A binder for this site on the HTH gntR-type domain-containing protein from Eubacteriales faced a surface of mixed chemistry. Helices and loops presented basic and acidic side chains, exposed backbone and small hydrophobic patches, and any polar group stripped of its water would need a new partner. The binder was an antibody Fv, with VH, VL and the target each numbered sequentially. All structures and binding effects described here were computed and would need experimental confirmation.

Target sequence: MKADQGNNLSEMVYHYLLDMILSMKIKPGDRIPEARIATQFGISRTPIRDAMKQLANDGILNIYPNRFAEVKM

Starting design: VH: EVQLVESGGSVVQPGRALRLSCAASGITFSLYAMYWVRQAPGKGLEWLGYIWGRSGRTYYADSVKGRFTISRDNSKNTLYLQMNSLRIEDTAVYYCAKDDDGNNPLSIRLDVWGQGTTVTVSS VL: QSVLTQPRSVSGSPGQSVTISCTGTSSDVRYMNYVSWYQQHPGKAPKFMIYDVSKRASGVPDRFSGSKSGNTASLIISGLQAEDEADYYCSSLDSSENVVFGGGTQLTVL

The predicted pose of the binder on its target:
Amino acid sequence: MKADQGNNLSEMVYHYLLDMILSMKIKPGDRIPEARIATQFGISRTPIRDAMKQLANDGILNIYPNRFAEVKM
Amino acid sequence: EVQLVESGGSVVQPGRALRLSCAASGITFSLYAMYWVRQAPGKGLEWLGYIWGRSGRTYYADSVKGRFTISRDNSKNTLYLQMNSLRIEDTAVYYCAKDDDGNNPLSIRLDVWGQGTTVTVSS
Amino acid sequence: QSVLTQPRSVSGSPGQSVTISCTGTSSDVRYMNYVSWYQQHPGKAPKFMIYDVSKRASGVPDRFSGSKSGNTASLIISGLQAEDEADYYCSSLDSSENVVFGGGTQLTVL
Repeated sequence: MKADQGNNLSEMVYHYLLDMILSMKIKPGDRIPEARIATQFGISRTPIRDAMKQLANDGILNIYPNRFAEVKM
Repeated sequence: EVQLVESGGSVVQPGRALRLSCAASGITFSLYAMYWVRQAPGKGLEWLGYIWGRSGRTYYADSVKGRFTISRDNSKNTLYLQMNSLRIEDTAVYYCAKDDDGNNPLSIRLDVWGQGTTVTVSS
Repeated sequence: QSVLTQPRSVSGSPGQSVTISCTGTSSDVRYMNYVSWYQQHPGKAPKFMIYDVSKRASGVPDRFSGSKSGNTASLIISGLQAEDEADYYCSSLDSSENVVFGGGTQLTVL
């Protein structure tokens, strides 16, 4: 149940970010503001980081260890 | 037409508290992030914090964190700023402002501002 | 204080063009693709003019435009008019996701 809820939140954030990137509202080279997105949706940073990992696996973001995610070209 | 009207500004002594209100009209208030921005006499604009419409979560500037609290009552279309432990440097005009759609987390688009309410902190 | 640096003042004559700059440091400001500009006349609230570097807010005349090169955003006002005399502020997020305003630029129309 908790894992299913986490997957739903991560999936929501994934599609939100993907839509913003594909529409060029978030542009190549932009860093993803995790804390601001967390407050925007009223969620923890964990599902946001999970979504960013999935976007990186899909070749859309670069994730730098101990730092941040940014939108690829 | 969207309007924001601040109220509650007054002259107060240092160490006192004061609560400001911002009444919104002409919008579905709960959809929009709301901001507090102040301007000391002869100075520039200083962001104080914001509050998201749906989540109700807040984020504050370091200069006021722990002393100021932003809240909203969506049933009354009203934004609040509770200011505690006021200091002489808090003397300013206080503006509320509305974000235009609240969906782009990278962009700050304060499209409607109130006329401001003046807070003077002096002994 | 502000990580967005603006000139203290600029001036121009009616009909001319002026440019107001807003420069961030690469380490402190990384959201320069999302700079907004506000106009403020004395005793009045700020007015929303430009967002996302170059997009005009509703009702803003097209003689106001914006651009960016590197970490410097620019507000360009062509066909300068007397009512353009005001203070102008840029804004952005900083590296800590705080909202920041530039220090403001006073435009004088001579």

In the starting model, VH Y35, Y50 and W52 and VL L93 gathered around target R36. VH CDR-H3 lay across target Y16, M20, I26 and P33, while VL CDR-L1 met the target loop from K25 to R31. VL E97 reached the target backbone at E34, A35 and R36. Each variant was made from, and compared with, the best design up to that point, called the parent.

## Variant 1: VH D99E

VH D99E appeared strongly beneficial to predicted binding. The aspartate, in CDR-H3, had made no persistent contact with the target, whereas the glutamate formed a salt bridge with target R36. Since the charge was unchanged, the extra methylene probably supplied the reach needed to meet the guanidinium. VH Y50 lost its packing against the same arginine, apparently an affordable cost. This variant became the parent.

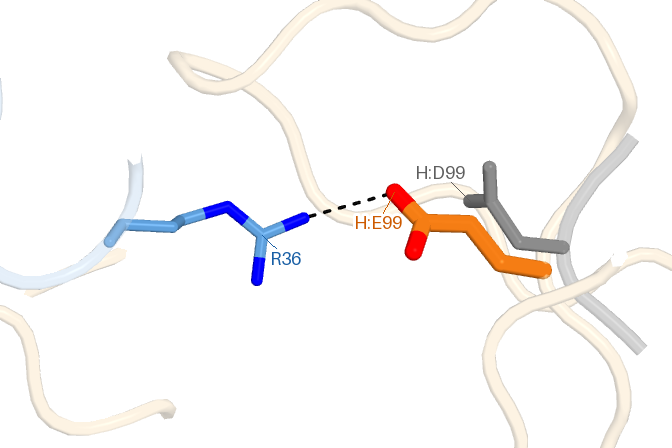
VH D99E beside target R36, with the old side chain in gray, the new one in orange and the target in blue. Each close-up shows one of several predicted models, with close polar atoms joined by dashes; only those that persist from model to model count as bonds in the text.

## Variant 2: VH S55L

For VH S55L, the prediction was much weaker binding. The CDR-H2 serine had hydrogen-bonded to the backbone of target T39, and leucine, having no hydroxyl, rested against target G42 instead. VH W52 also lost its hydrogen bond to target T39 and its packing against R36. New contacts from VH Y50 and R57 evidently did not make up for these losses, and the parent was kept.

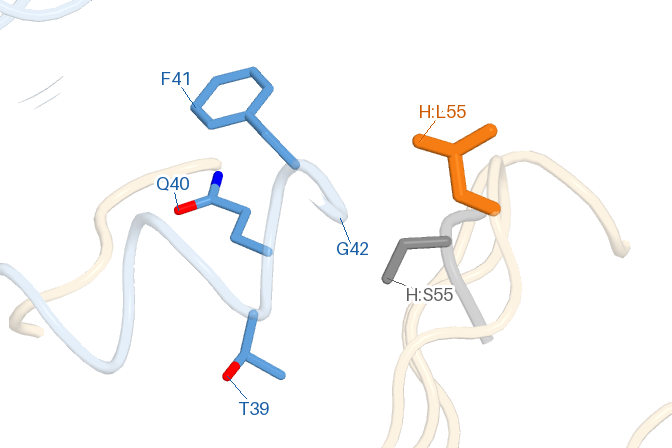
VH S55L with target T39, Q40, F41 and G42.

## Variant 3: VH Y50W, VH S55L and VL Y34L

Combining VH Y50W, VH S55L and VL Y34L seemed to hurt predicted binding badly. The complex could not be modelled reliably, so only the old contacts offered clues. VL Y34, in CDR-L1, had hydrogen-bonded to target D30 and the backbone of K25, which a leucine side chain could not do. Tryptophan added bulk in CDR-H2, where VH Y50 had only grazed target R36 and T39. VH S55L had already been harmful alone, and the share of the other mutations remained unknown. None was kept.

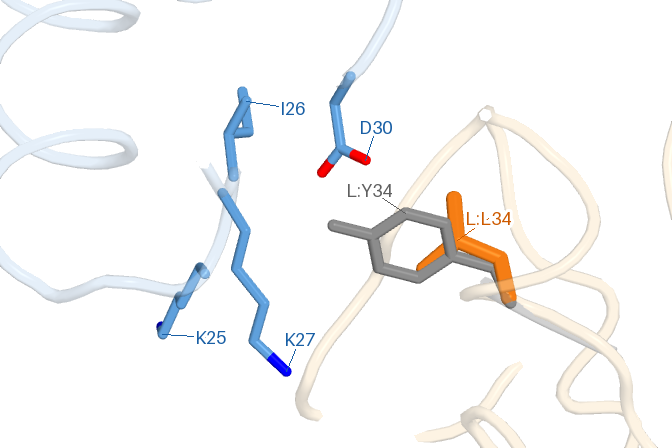
VL Y34L laid onto the parent's pose, with target K25, I26, K27 and D30.

## Variant 4: VL N98D

VL N98D appeared inconsequential for predicted binding. Neither asparagine nor aspartate at this CDR-L3 position held a lasting contact with the target, so the added charge was probably too remote to matter. A new hydrogen bond from VH S55 to the backbone of target Q40 brought no evident advantage, and the parent stayed as it was.

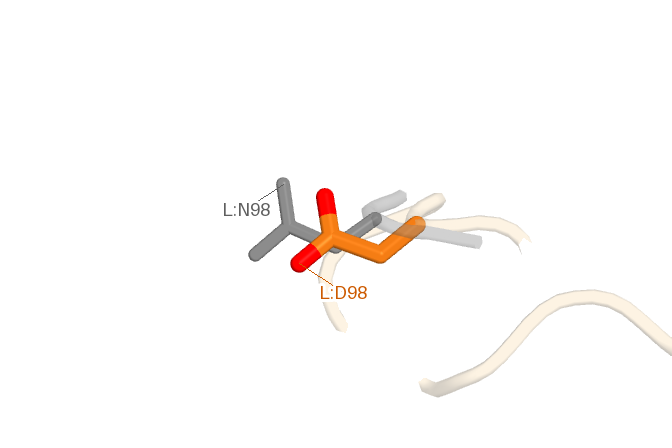
VL N98D, with no target residue close enough to be drawn.

## Variant 5: VH P105D

With VH P105D, the computed result was a large loss of binding. The CDR-H3 proline had nestled against target P33 and I37 while its backbone hydrogen-bonded to R36. Aspartate kept that bond, added a salt bridge to target R36 and bonded to the backbone of A35 and R36, but the Fv sat in a different pose and the I37 contact was gone. The new contacts alone did not explain the loss. Placing a charge on a hydrophobic patch may have displaced a better arrangement. Proline was retained.

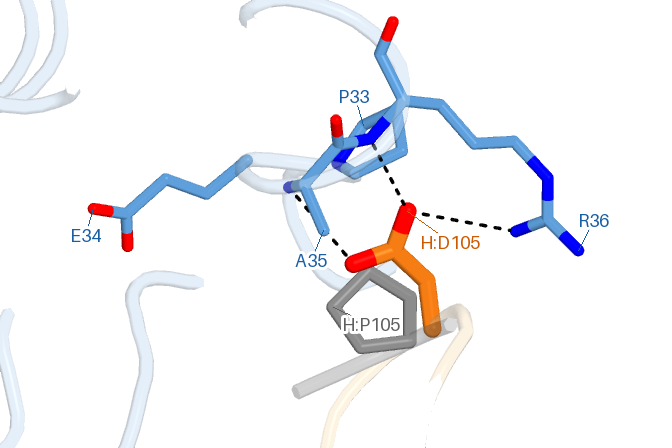
VH P105D with target P33, E34, A35 and R36, the parent laid onto the new pose.

## Variant 6: VL E97M

The VL E97M mutation seemed to do serious harm to predicted binding. The CDR-L3 glutamate had lain against target P33 and A35 and hydrogen-bonded to the backbone of E34, A35 and R36. These last residues began a helix, where exposed amide NH groups are natural partners for a carboxylate. Methionine offered similar length but presumably could not cap the helix. No dependable pose emerged, and the mutation was dropped.

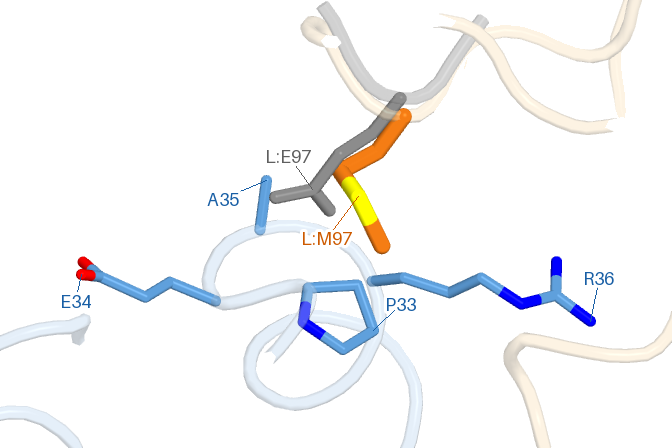
VL E97M laid onto the parent's pose, with target P33, E34, A35 and R36.

## Variant 7: VL E97F

VL E97F appeared highly detrimental to modelled binding. Again the Fv could not be placed with confidence. A phenyl ring might in principle have covered target P33, but it could not replace the glutamate's hydrogen bonds to the backbone. Hydrophobic surface, flexible or aromatic, looked like a poor substitute here, and the parent was kept.

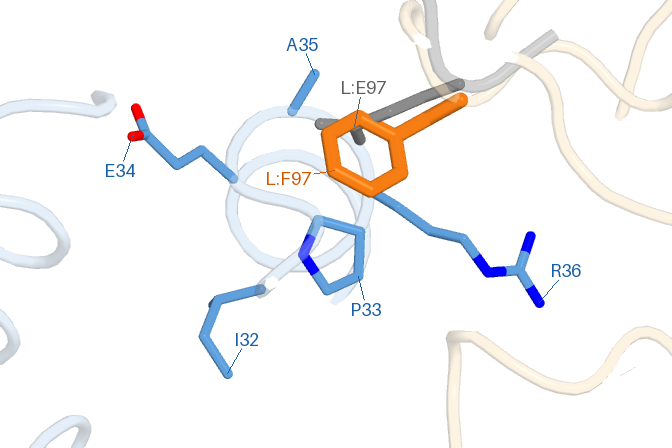
VL E97F laid onto the parent's pose, with target I32 through R36.

## Variant 8: VH Y35M, VH I108T and VL Y31L

For VH Y35M, VH I108T and VL Y31L together, the prediction was sharply reduced binding. In the parent, VH Y35 in CDR-H1 had hydrogen-bonded to target R36, VH I108 in CDR-H3 had brushed that arginine, and VL Y31 in CDR-L1 had leaned on target R31. Removing a tyrosine from beside each arginine was a plausible cause, but with no trustworthy pose and no single mutants, the damage could not be apportioned. The variant was set aside.

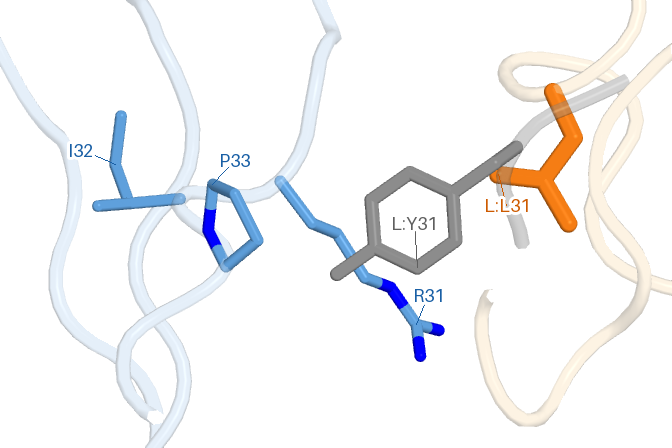
VL Y31L with target R31, I32 and P33.

## Variant 9: VH Y35W, VL Y31M and VL L93K

The combination of VH Y35W, VL Y31M and VL L93K seemed to weaken predicted binding greatly. It removed the VH Y35 hydroxyl that had bonded to target R36 and the VL Y31 ring that had met target R31. In CDR-L3, lysine also put a positive charge where VL L93 had touched target R36. Crowding, lost packing or repulsion could each have contributed, but the binding geometry was too uncertain to tell. The parent stood.

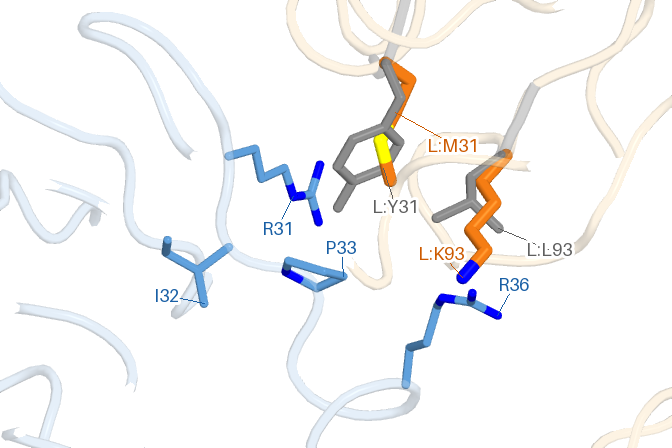
VL Y31M and VL L93K laid onto the parent's pose, with target R31, I32, P33 and R36.

## Variant 10: VH P105Y

VH P105Y appeared very damaging to predicted binding. No reliable complex was obtained, but tyrosine was probably too large for the space that proline had filled against target P33 and I37. Since aspartate had also fared poorly, the position seemed to favor a compact nonpolar residue, or proline's own restraint on the loop. Proline stayed.

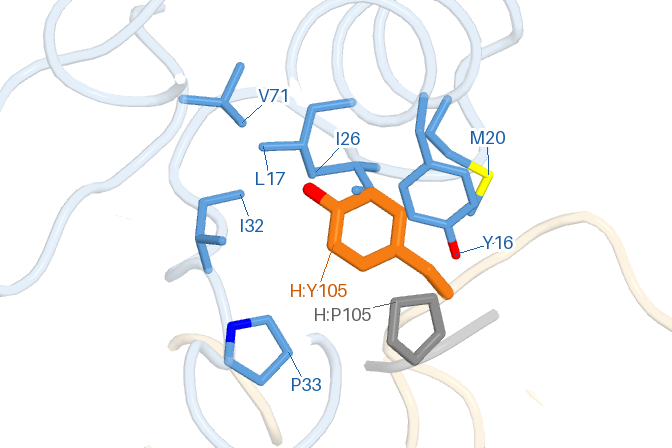
VH P105Y laid onto the parent's pose, with target residues including Y16, M20, I26 and P33.

## Variant 11: VL E97A

With VL E97A, the computed call was far weaker binding. Alanine removed the carboxylate that had engaged the backbone of target E34, A35 and R36, and the pose was again unresolved. Excess bulk could hardly be blamed this time, so loss of the helix cap was the simplest explanation covering methionine, phenylalanine and alanine alike. Glutamate was retained.

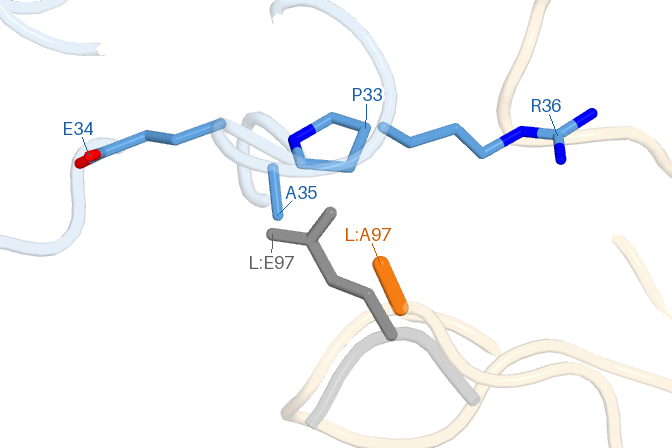
VL E97A laid onto the parent's pose, with target P33, E34, A35 and R36.

## Variant 12: VH R57D, VH S107Q and VL R30S

Together, VH R57D, VH S107Q and VL R30S seemed to help predicted binding. In CDR-L1, VL R30 had held its positive charge close to target R31, and serine kept the contact without that charge. In CDR-H3, VH S107 had only skimmed target R36, whereas Q107 hydrogen-bonded to it through its backbone. VH Y50 also regained its packing against that arginine. In CDR-H2, VH D57 still touched target T39 but gave up G42.

Reduced repulsion and better enclosure of target R36 were both reasonable explanations, though no mutation could be credited alone. All three passed into the new parent.

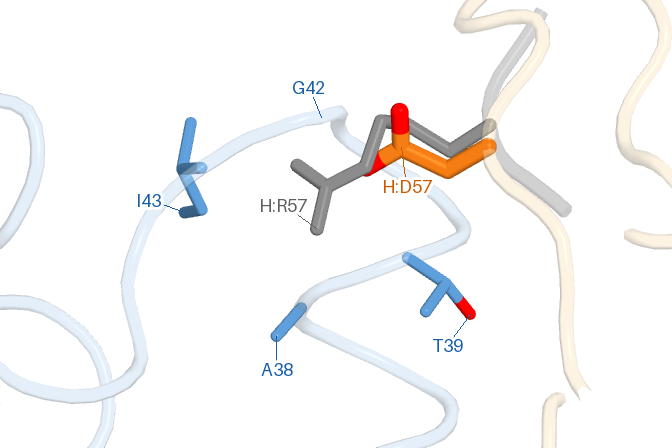
VH R57D with target A38, T39, G42 and I43.

## Variant 13: VH S55N, VH N103D and VL S30R

VH S55N, VH N103D and VL S30R appeared strongly detrimental to predicted binding as a set. In CDR-H3, VH D103 kept the backbone hydrogen bond to target Y16 and gained a salt bridge with K25, while VL D52 paired with target K27. However, VH N55 lost the serine's bond to the backbone of target T39, and VL R30 again faced the like charge of target R31. VH Y50 and W52 also lost their contacts with target R36. These costs apparently outweighed the new salt bridges, and the parent was kept.

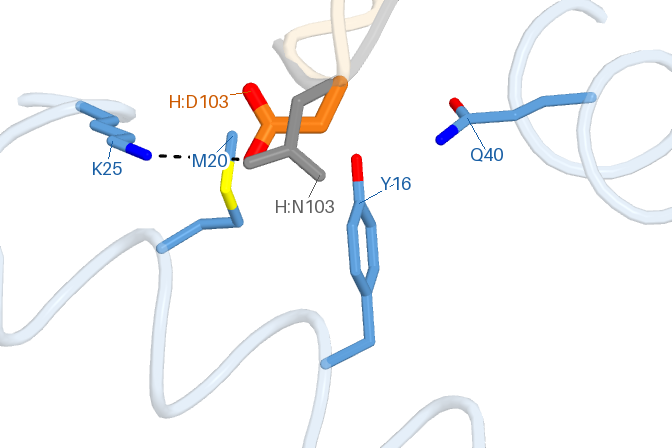
VH N103D with target Y16, M20, K25 and Q40.

## Variant 14: VL S95N

For VL S95N, the prediction was enhanced binding. The CDR-L3 serine had scarcely reached target R31, while the larger asparagine settled against it. A neutral polar side chain plausibly suited this spot by adding contact without repelling the arginine. Although VH P105 lost its packing against target P33, the variant became the parent.

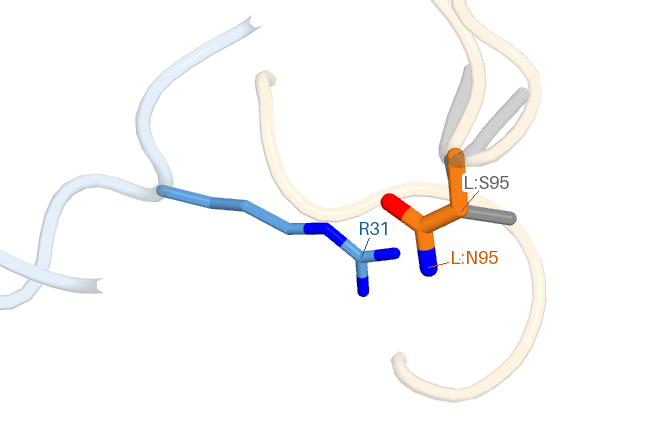
VL S95N beside target R31.

## Variant 15: VH Y50F

The VH Y50F mutation seemed to hurt modelled binding severely. Phenylalanine kept the CDR-H2 ring against target R36 but lost the hydrogen bond to it, and renewed contact between VH P105 and target P33 did not compensate. Because only a hydroxyl had been removed, that hydrogen bond was probably important in this parent. Tyrosine was retained.

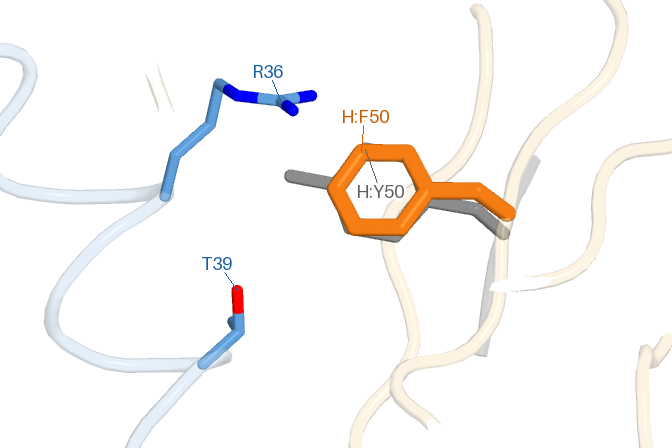
VH Y50F with target R36 and T39.

## Variant 16: VL Y34F

VL Y34F appeared highly detrimental to predicted binding. The new ring lay against target K25 and D30, but the tyrosine's hydrogen bonds to D30 and the K25 backbone were gone. VL N33 picked up a bond to target D30 without rescuing the variant, suggesting that the hydroxyl had anchored this loop in a way packing could not. The parent was kept.

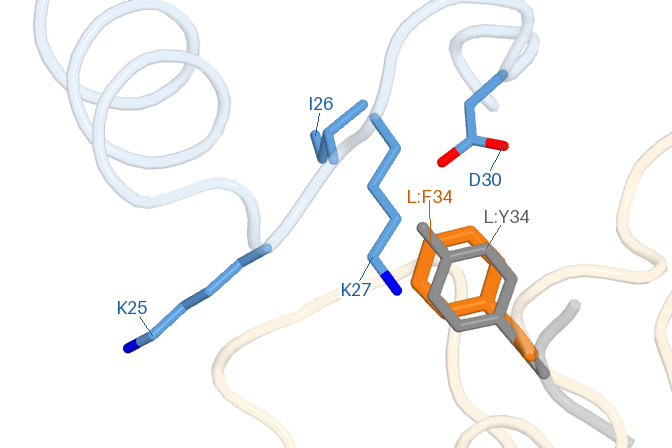
VL Y34F with target K25, I26, K27 and D30.

## The resulting design

The best design overall was variant 14, carrying VH R57D, D99E and S107Q with VL R30S and S95N. Its interface was modelled with confidence, and its predicted binding was far better than that of the starting design.

Final design: VH: EVQLVESGGSVVQPGRALRLSCAASGITFSLYAMYWVRQAPGKGLEWLGYIWGRSGDTYYADSVKGRFTISRDNSKNTLYLQMNSLRIEDTAVYYCAKEDDGNNPLQIRLDVWGQGTTVTVSS VL: QSVLTQPRSVSGSPGQSVTISCTGTSSDVSYMNYVSWYQQHPGKAPKFMIYDVSKRASGVPDRFSGSKSGNTASLIISGLQAEDEADYYCSSLDNSENVVFGGGTQLTVL

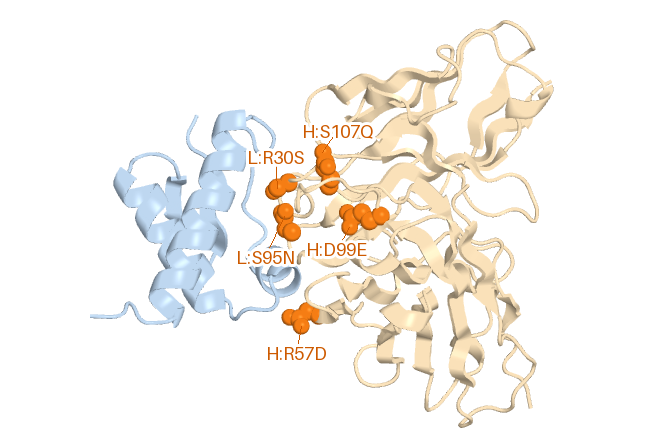
The whole final complex, with the target in pale blue, the binder in pale orange and the side chains that differ from the start as orange spheres.

## What the target favored

The predictions favored a binder that surrounded target R36 with both polar partners and packing surface. That meant glutamate at VH 99 for the salt bridge and tyrosine at VH 50 for its ring and hydroxyl. VH Y35, VH W52, VL L93 and the backbone at VH 105 and 107 completed the enclosure, although their individual contributions were not isolated.

Around this center, the models preferred glutamate at VL 97 to cap the target helix, tyrosine at VL 34 for target K25 and D30, serine at VH 55 for the backbone of target T39, and proline at VH 105 against target I37. Near target R31 they favored neutral polar side chains, namely asparagine at VL 95 and, less certainly, serine at VL 30.

The changes to avoid were removing hydrogen-bonding hydroxyls, replacing the capping carboxylate with a nonpolar group, putting charge or bulk at VH 105 and, probably, placing positive charge beside either target arginine. Extra salt bridges brought no net predicted benefit when the established contacts were disturbed along with them.